The target is an ECF-subfamily RNA polymerase sigma-70 factor from Catalinimonas alkaloidigena.

Target sequence: MLSDAHLWARFQAGDREAFAAIYQRYGKLLTQYGMRLVHDKERVRDAVQDLFVYLWEKRMRLGAVRSLPSYLLISLRRQLLQARTSRYGALGLERTDESATEMSVERQLIQEQERGLALQRLTKAMEALPDRQREAIFLRYYCELDFPDVAEVMAINTRSVYKLMYKAIEHMRKNFPTLTFSLILLCLLLG

Starting minibinder: SYYFENGVTERDIIRMGFRLAMDMLRFRMAGSRARGEPDSEEHLADAALLRRFERLYRRNFLQ

A model of the two together, with the target as the first chain:
Amino acid sequence: MLSDAHLWARFQAGDREAFAAIYQRYGKLLTQYGMRLVHDKERVRDAVQDLFVYLWEKRMRLGAVRSLPSYLLISLRRQLLQARTSRYGALGLERTDESATEMSVERQLIQEQERGLALQRLTKAMEALPDRQREAIFLRYYCELDFPDVAEVMAINTRSVYKLMYKAIEHMRKNFPTLTFSLILLCLLLG
Amino acid sequence: SYYFENGVTERDIIRMGFRLAMDMLRFRMAGSRARGEPDSEEHLADAALLRRFERLYRRNFLQ
């Protein structure tokens, strides 16, 4: 398996298979993150497409990247928040239809009653968070970024990320008191 | 199919849940230490549970 650095270098040199492999590795993560920002599938699709077109066209002018997932997430965030985007994402956040599908687990493939309940509780707890707290939780736990990389993507300092994470965890504990127990049970049932 | 419709898998959510649960335990343990209670029964139980989750996480997601 090629490291991100090797994959990026081959992509910059015009290797189309390396380019496709970057998309295969990170396309789903980018799409899921974009859906959390604007909740508009067509805008997210277009932004991800535009990002990858831009990467290919500029490949020889791009430098090395310290963290490929962080770079891609930063770039997507910028594309979604630029002037060509409307406030449609904010309006989509006001729609509560299919709130459970925001964390959408492959058409509710979860058939086990205890696992399904835990996943639903996690999804509801995340939907209840203020926008900045929700973004930080998603970058930290779904995208698996460490706090400095979360800070870089969100364009805030690392201390502010710690505060957001603390507030998010407190919000979830306070407003969803069974969530910790459900997550503990989910983890133990794997084992 | 269209790349926007590929969703998060059950395994992805479970992995996210493990990491969240471990951090919630770490947060509780840090609070106990700040209150000067690092040897309380609650803190020691949290520490044992955290070690168990770290082993389960390594076994299921890092091998």

Every structure and binding outcome described here is a computational prediction, not a measurement.

## Design 1: Arg59

What happens on changing the binder's arginine 59 to serine? This third-helix arginine has no lasting contact with the target.

Prediction: Affinity is about the same, and the starting design remains the incumbent, or best so far. Serine finds no partner either, so the position probably contributes little.

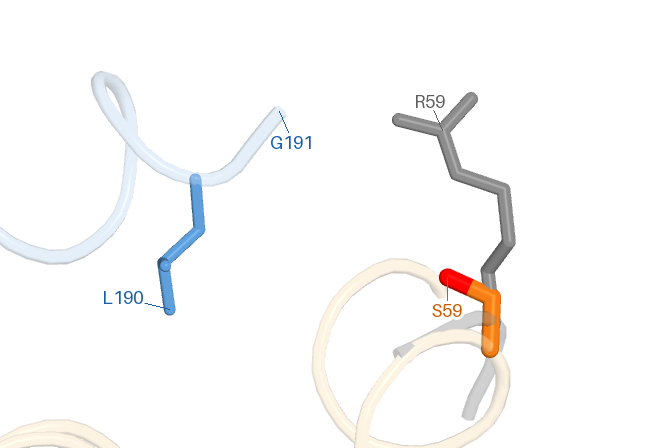
Arginine 59 to serine near target Leu190 and Gly191, with the old side chain gray, the new one orange and target residues blue. Only one of the repeated predictions is pictured each time, with dashes for its possible hydrogen bonds; the text follows the consensus of the predictions, so the two can differ.

## Design 2: Gly17 and Phe18

What if the binder's second helix takes both glycine 17 to glutamate and phenylalanine 18 to threonine? Gly17 grazes target Leu183 and Cys187, while Phe18 rests against Cys187 and Leu190.

Prediction: The design comes out behind, with no reliable docked arrangement. A charge in greasy surroundings or the loss of an aromatic ring could be responsible, but their effects cannot be separated.

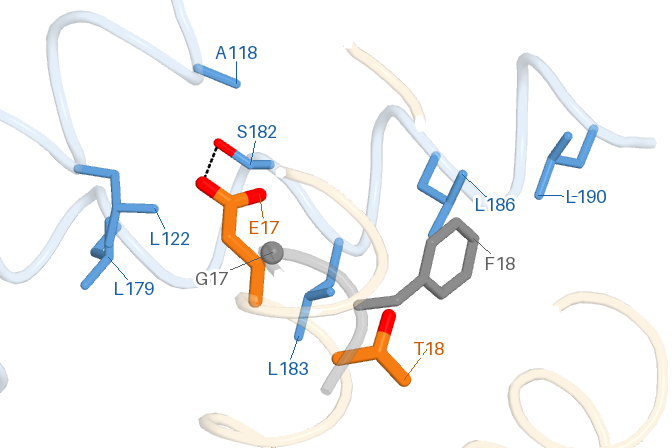
Glycine 17 to glutamate and phenylalanine 18 to threonine, with target residues including Leu183, Leu186 and Leu190.

## Design 3: Ile14

How does the binder respond to changing isoleucine 14 to aspartate? This second-helix residue lies against target Leu186 and Leu190.

Prediction: The modelled interaction gets weaker, and the binder's placement becomes uncertain. Burying a carboxylate among leucines likely means shedding water with no polar partner in return.

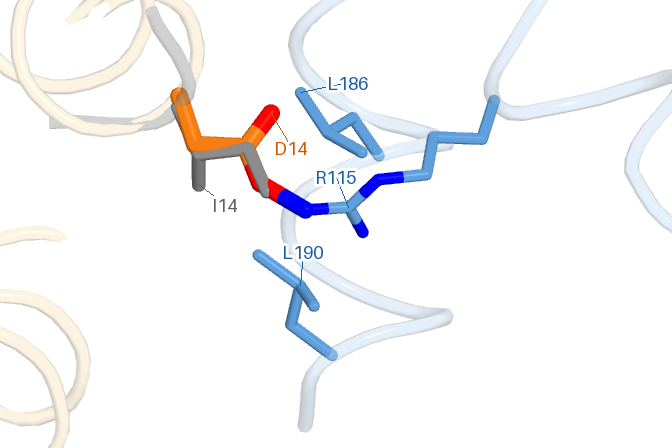
Isoleucine 14 to aspartate beside target Arg115, Leu186 and Leu190.

## Design 4: Gly17

What does changing just glycine 17 to alanine do? The binder's glycine only brushes target Leu183 and Cys187.

Prediction: Affinity rises, making this the incumbent. Ala17 lightly touches target Leu122, Leu183 and Leu186. Its methyl group may fill a small hydrophobic gap, and alanine also favors a helix more than glycine does.

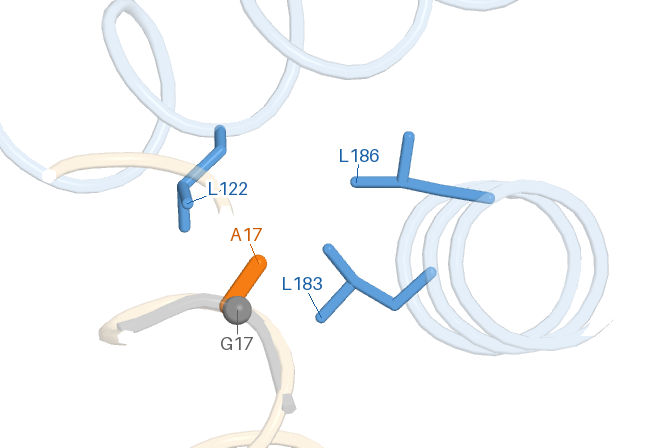
Glycine 17 to alanine among target Leu122, Leu183 and Leu186.

## Design 5: Arg19

Does changing arginine 19 to methionine matter? In the binder's second helix, Arg19 leans on target Tyr141 and Glu144, close to the similarly charged Arg140.

Prediction: The modelled interaction holds roughly steady, and the incumbent stays. Met19 keeps only the Tyr141 contact. Relief from repulsion by Arg140 may offset the loss of Glu144.

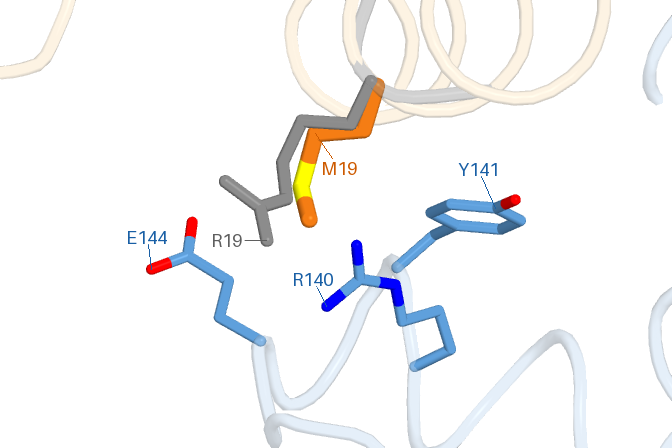
Arginine 19 to methionine beside target Arg140, Tyr141 and Glu144.

## Design 6: Ala17

What follows from changing alanine 17 to leucine? The binder's alanine sits just within reach of target Leu122, Leu183 and Leu186.

Prediction: Affinity falls, so alanine stays. Leu17 presses against target Leu122, but binder Glu10, Asp12 and Phe53 lose touch with target Leu119, Tyr142 and Leu188, respectively. The gap seems to fit a methyl group, with leucine nudging the binder out of place.

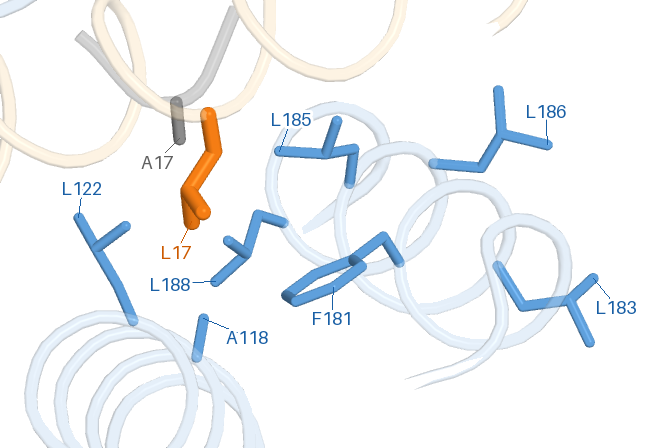
Alanine 17 to leucine, with target residues including Leu122, Leu183 and Leu186.

## Design 7: Asp12

What is the effect of changing aspartate 12 to phenylalanine? Early in the binder's second helix, Asp12 forms a salt bridge with target Lys28 and lies against Tyr142.

Prediction: This design comes out far behind, and no dependable pose emerges. Phenylalanine cannot pair with lysine, and its ring may be too bulky for this partly polar spot.

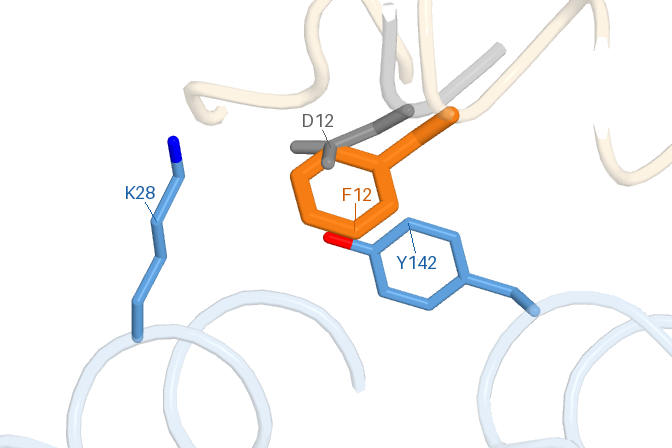
Aspartate 12 to phenylalanine beside target Lys28 and Tyr142.

## Design 8: Val8 and Phe53

How do valine 8 to isoleucine and phenylalanine 53 to isoleucine fare together? Val8, in a binder loop, touches target Gln32 and Tyr142. Phe53, in the third helix, covers target Ile184, Cys187 and Leu188.

Prediction: The modelled interaction gets stronger, and both replacements enter the incumbent. Ile8 additionally reaches target Phe138, while Ile53 gives up Leu188, which binder Leu56 picks up. Binder Met24 gains target Leu179, and Phe18 loses Leu190. The hydrophobic surfaces may fit better, though neither replacement can claim the credit alone.

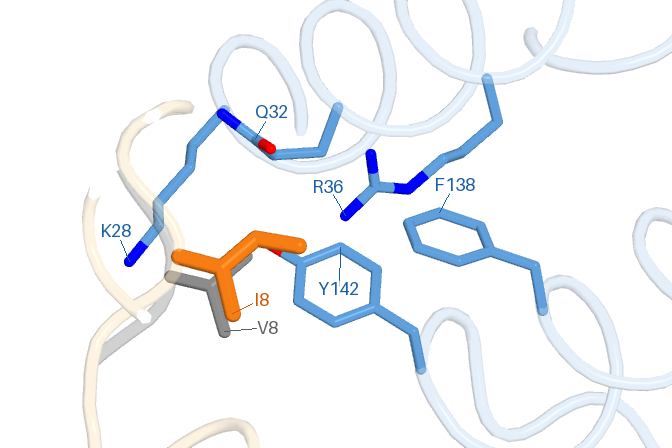
Valine 8 to isoleucine, with target residues including Gln32, Phe138 and Tyr142.

## Design 9: Asn6 and Gly31

What about asparagine 6 to glutamine together with glycine 31 to alanine? Asn6, in the binder's first helix, makes a backbone hydrogen bond to target Gln32. Gly31, in the second, has no regular partner.

Prediction: The design comes out about level, and neither replacement is kept. Gln6 preserves the bond, presumably because the backbone supplies it, and Ala31 stays clear of the target.

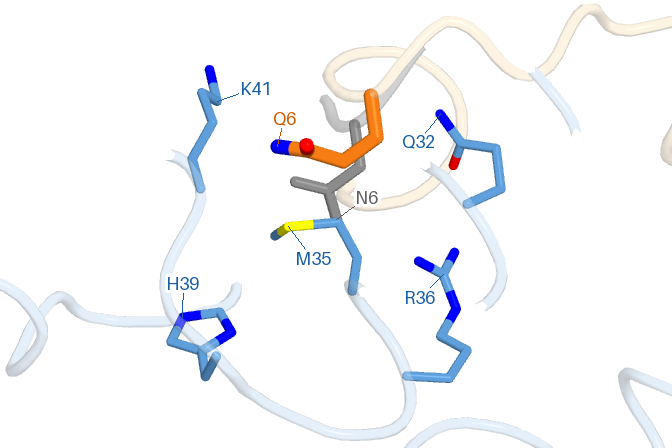
Asparagine 6 to glutamine, with target residues including Gln32, Met35 and Arg36.

## Design 10: Leu20

What comes of changing leucine 20 to tryptophan? Midway along the binder's second helix, Leu20 nestles among target Tyr141, Ile169, Met172 and Leu183.

Prediction: Affinity falls sharply, so leucine stays. Trp20 reaches target Leu122, Met126 and Leu179 but leaves Ile169. Binder Ile14, Met24 and Phe27 also lose target Leu119, Leu179 and Tyr166, respectively. The large ring probably overfills the pocket, disturbing contacts along the helix.

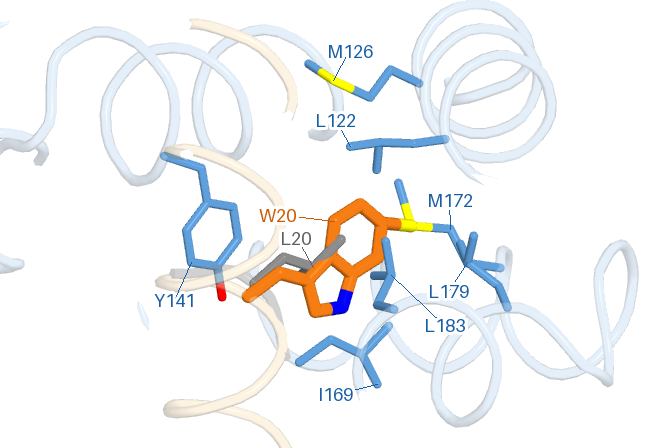
Leucine 20 to tryptophan, with target residues including Tyr141, Ile169, Met172 and Leu183.

## Design 11: Phe18

Where does changing phenylalanine 18 to leucine lead? The incumbent's Phe18 rests on target Cys187.

Prediction: The modelled interaction gets weaker, and the replacement is dropped. Leu18 touches both Cys187 and Leu190, and binder Tyr57 gains a hydrogen bond to target Glu144. However, binder Ile14, Met24 and Leu56 lose target Leu119, Leu179 and Gly191, respectively. The aromatic ring may help seat the surrounding helices.

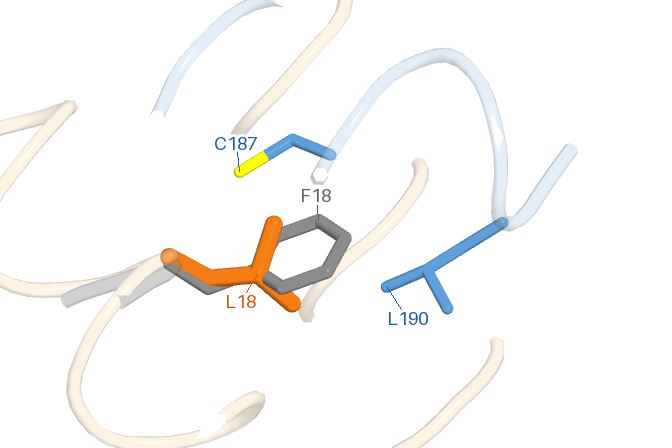
Phenylalanine 18 to leucine beside target Cys187 and Leu190.

## Design 12: Glu54

Does changing glutamate 54 to glutamine make a difference? This residue in the binder's third helix has no persistent target contact.

Prediction: Affinity hardly moves, leaving the incumbent in place. Gln54 is also out of reach, although binder Ile13 gains target Thr123. Charge here appears unimportant.

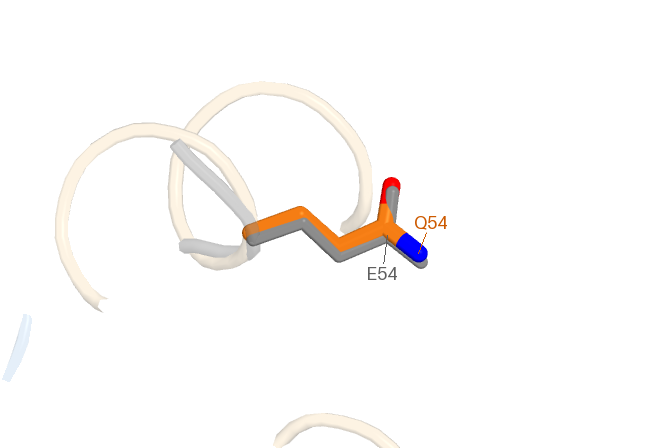
Glutamate 54 to glutamine, with no target residue close enough to draw.

## Design 13: Glu10

What happens with glutamate 10 to glutamine? At the start of the binder's second helix, Glu10 lies against target Arg115 and Leu119 and forms a salt bridge with the arginine.

Prediction: The two designs come out roughly even, so glutamate stays. Gln10 touches both residues without the salt bridge. Binder Tyr3 and Phe4 gain contacts, while Ile14 loses target Leu119. The charge pair seems dispensable, or those gains compensate.

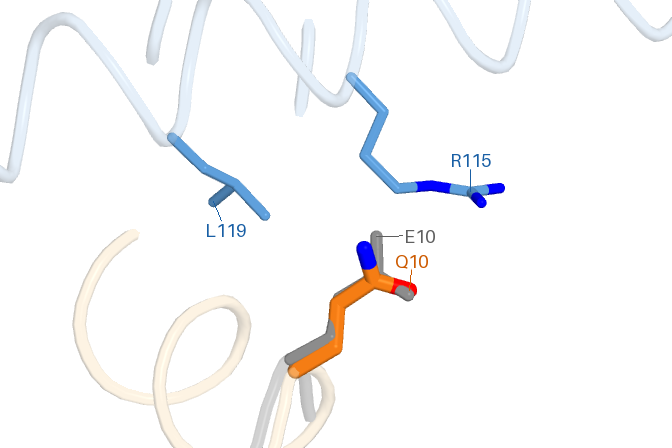
Glutamate 10 to glutamine beside target Arg115 and Leu119.

## Design 14: Tyr2 and Glu5

How does the binder's first helix handle tyrosine 2 to arginine plus glutamate 5 to asparagine? Tyr2 rests against target Glu98, while Glu5 skims Thr96 and Glu98.

Prediction: Affinity is essentially unchanged, and neither replacement is adopted. Arg2 grazes target residues including His39, Glu98 and Glu127, Asn5 has no stable partner, and binder Phe4 gains target Thr123. This end may be only loosely anchored.

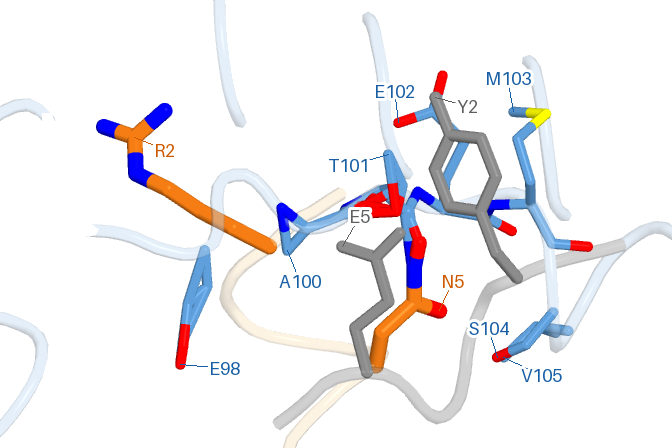
Tyrosine 2 to arginine and glutamate 5 to asparagine near target Glu98, Ala100 and neighbors, with the old binder overlaid on the new pose.

## Design 15: Arg28

What results from changing arginine 28 to serine? This residue in the binder's second helix makes only glancing contact with target Thr180.

Prediction: The design comes out far ahead and becomes the incumbent. Ser28 has no lasting contact, but distant binder Tyr2 now hydrogen-bonds to the backbone of target Gln32 and lies against Met35 and Phe138. Binder Ile8 loses target Gln32 and Phe138, and Asp12 loses its salt bridge to Lys28. Removing a long, charged side chain may let the binder resettle, though the local contacts do not explain the gain.

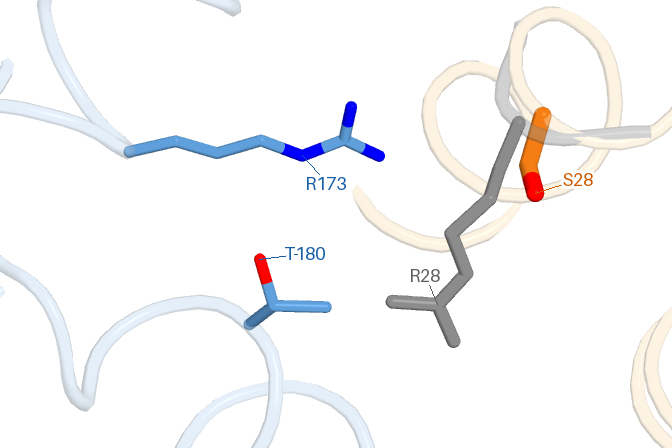
Arginine 28 to serine near target Arg173 and Thr180.

## Design 16: Glu5

What does glutamate 5 to asparagine do by itself? The incumbent's Glu5 sits near target Asp97, another negative charge.

Prediction: Affinity falls, and glutamate is retained. Asn5 finds no partner. Binder Ile8 and Asp12 recover their earlier contacts, but Tyr2 loses target Gln32 and Phe138, and Tyr3 loses its hydrogen bond to target Glu127. Asparagine, a poor helix former, may unsettle the newly seated first helix, which could explain why it was tolerated in design 14.

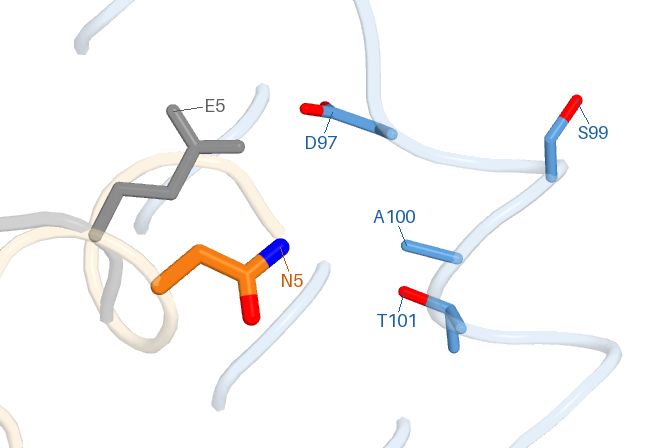
Glutamate 5 to asparagine near target Asp97, Ser99, Ala100 and Thr101.

## Design 17: Tyr2 and Ala17

What if tyrosine 2 to arginine accompanies alanine 17 to serine? Binder Tyr2 hydrogen-bonds to the backbone of target Gln32 and contacts Met35, Arg36 and Phe138. Ala17 brushes target Leu122, Leu183, Leu186 and Cys187.

Prediction: The modelled interaction gets weaker, and the incumbent stands. Arg2 merely grazes target Thr96, Thr123 and Glu127, and binder Tyr3 rearranges its contacts. Ser17 keeps alanine's neighbors but brings a hydroxyl into hydrophobic surroundings. Either replacement could be responsible.

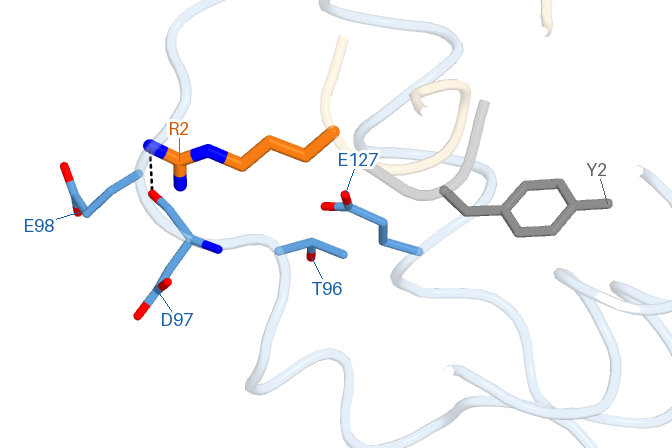
Tyrosine 2 to arginine near target Thr96, Asp97, Glu98 and Glu127, with the old binder overlaid on the new pose.

## What the predictions favor

The best overall is design 15, which has a confidently modelled interface and comes out far ahead of the start in the prediction. It carries valine 8 to isoleucine, glycine 17 to alanine, arginine 28 to serine and phenylalanine 53 to isoleucine.

Final minibinder: SYYFENGITERDIIRMAFRLAMDMLRFSMAGSRARGEPDSEEHLADAALLRRIERLYRRNFLQ

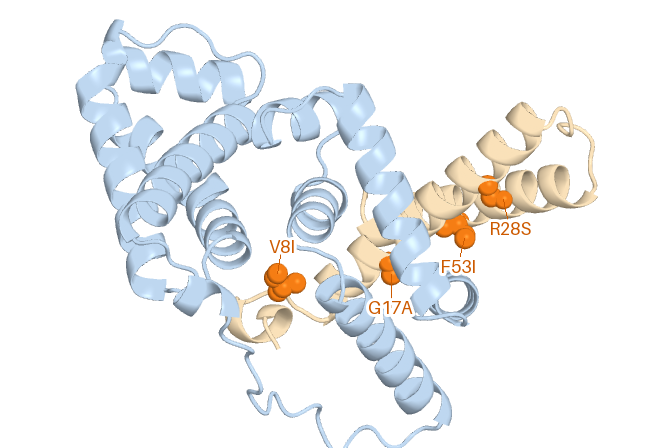
The final complex, with the target pale blue, the binder pale orange and side chains that differ from the start as orange spheres.

The predictions favor a closely fitted hydrophobic face on the binder's second helix: Ile14 against target Leu119 and Leu190, little Ala17 among the target's leucines, aromatic Phe18 on Cys187, and medium-sized Leu20 between Tyr141 and Leu183. Binder Met16, Met24 and Phe27 extend that face and Asp23 pairs with target Arg140, though these went untested. Binder Ile8 and Ile53, favored as a pair, contact target Tyr142 and the Ile184 and Cys187 patch, respectively.

Around this core, the models prefer serine to arginine at binder position 28, aspartate at 12, and a first helix that keeps Glu5, with Tyr2 and Tyr3 against the target. Binder positions 10, 19, 54 and 59 tolerate the neutral replacements tried. The things to avoid are negative charge at 14, a smaller aliphatic side chain at 18, and extra bulk at 12, 17 or 20.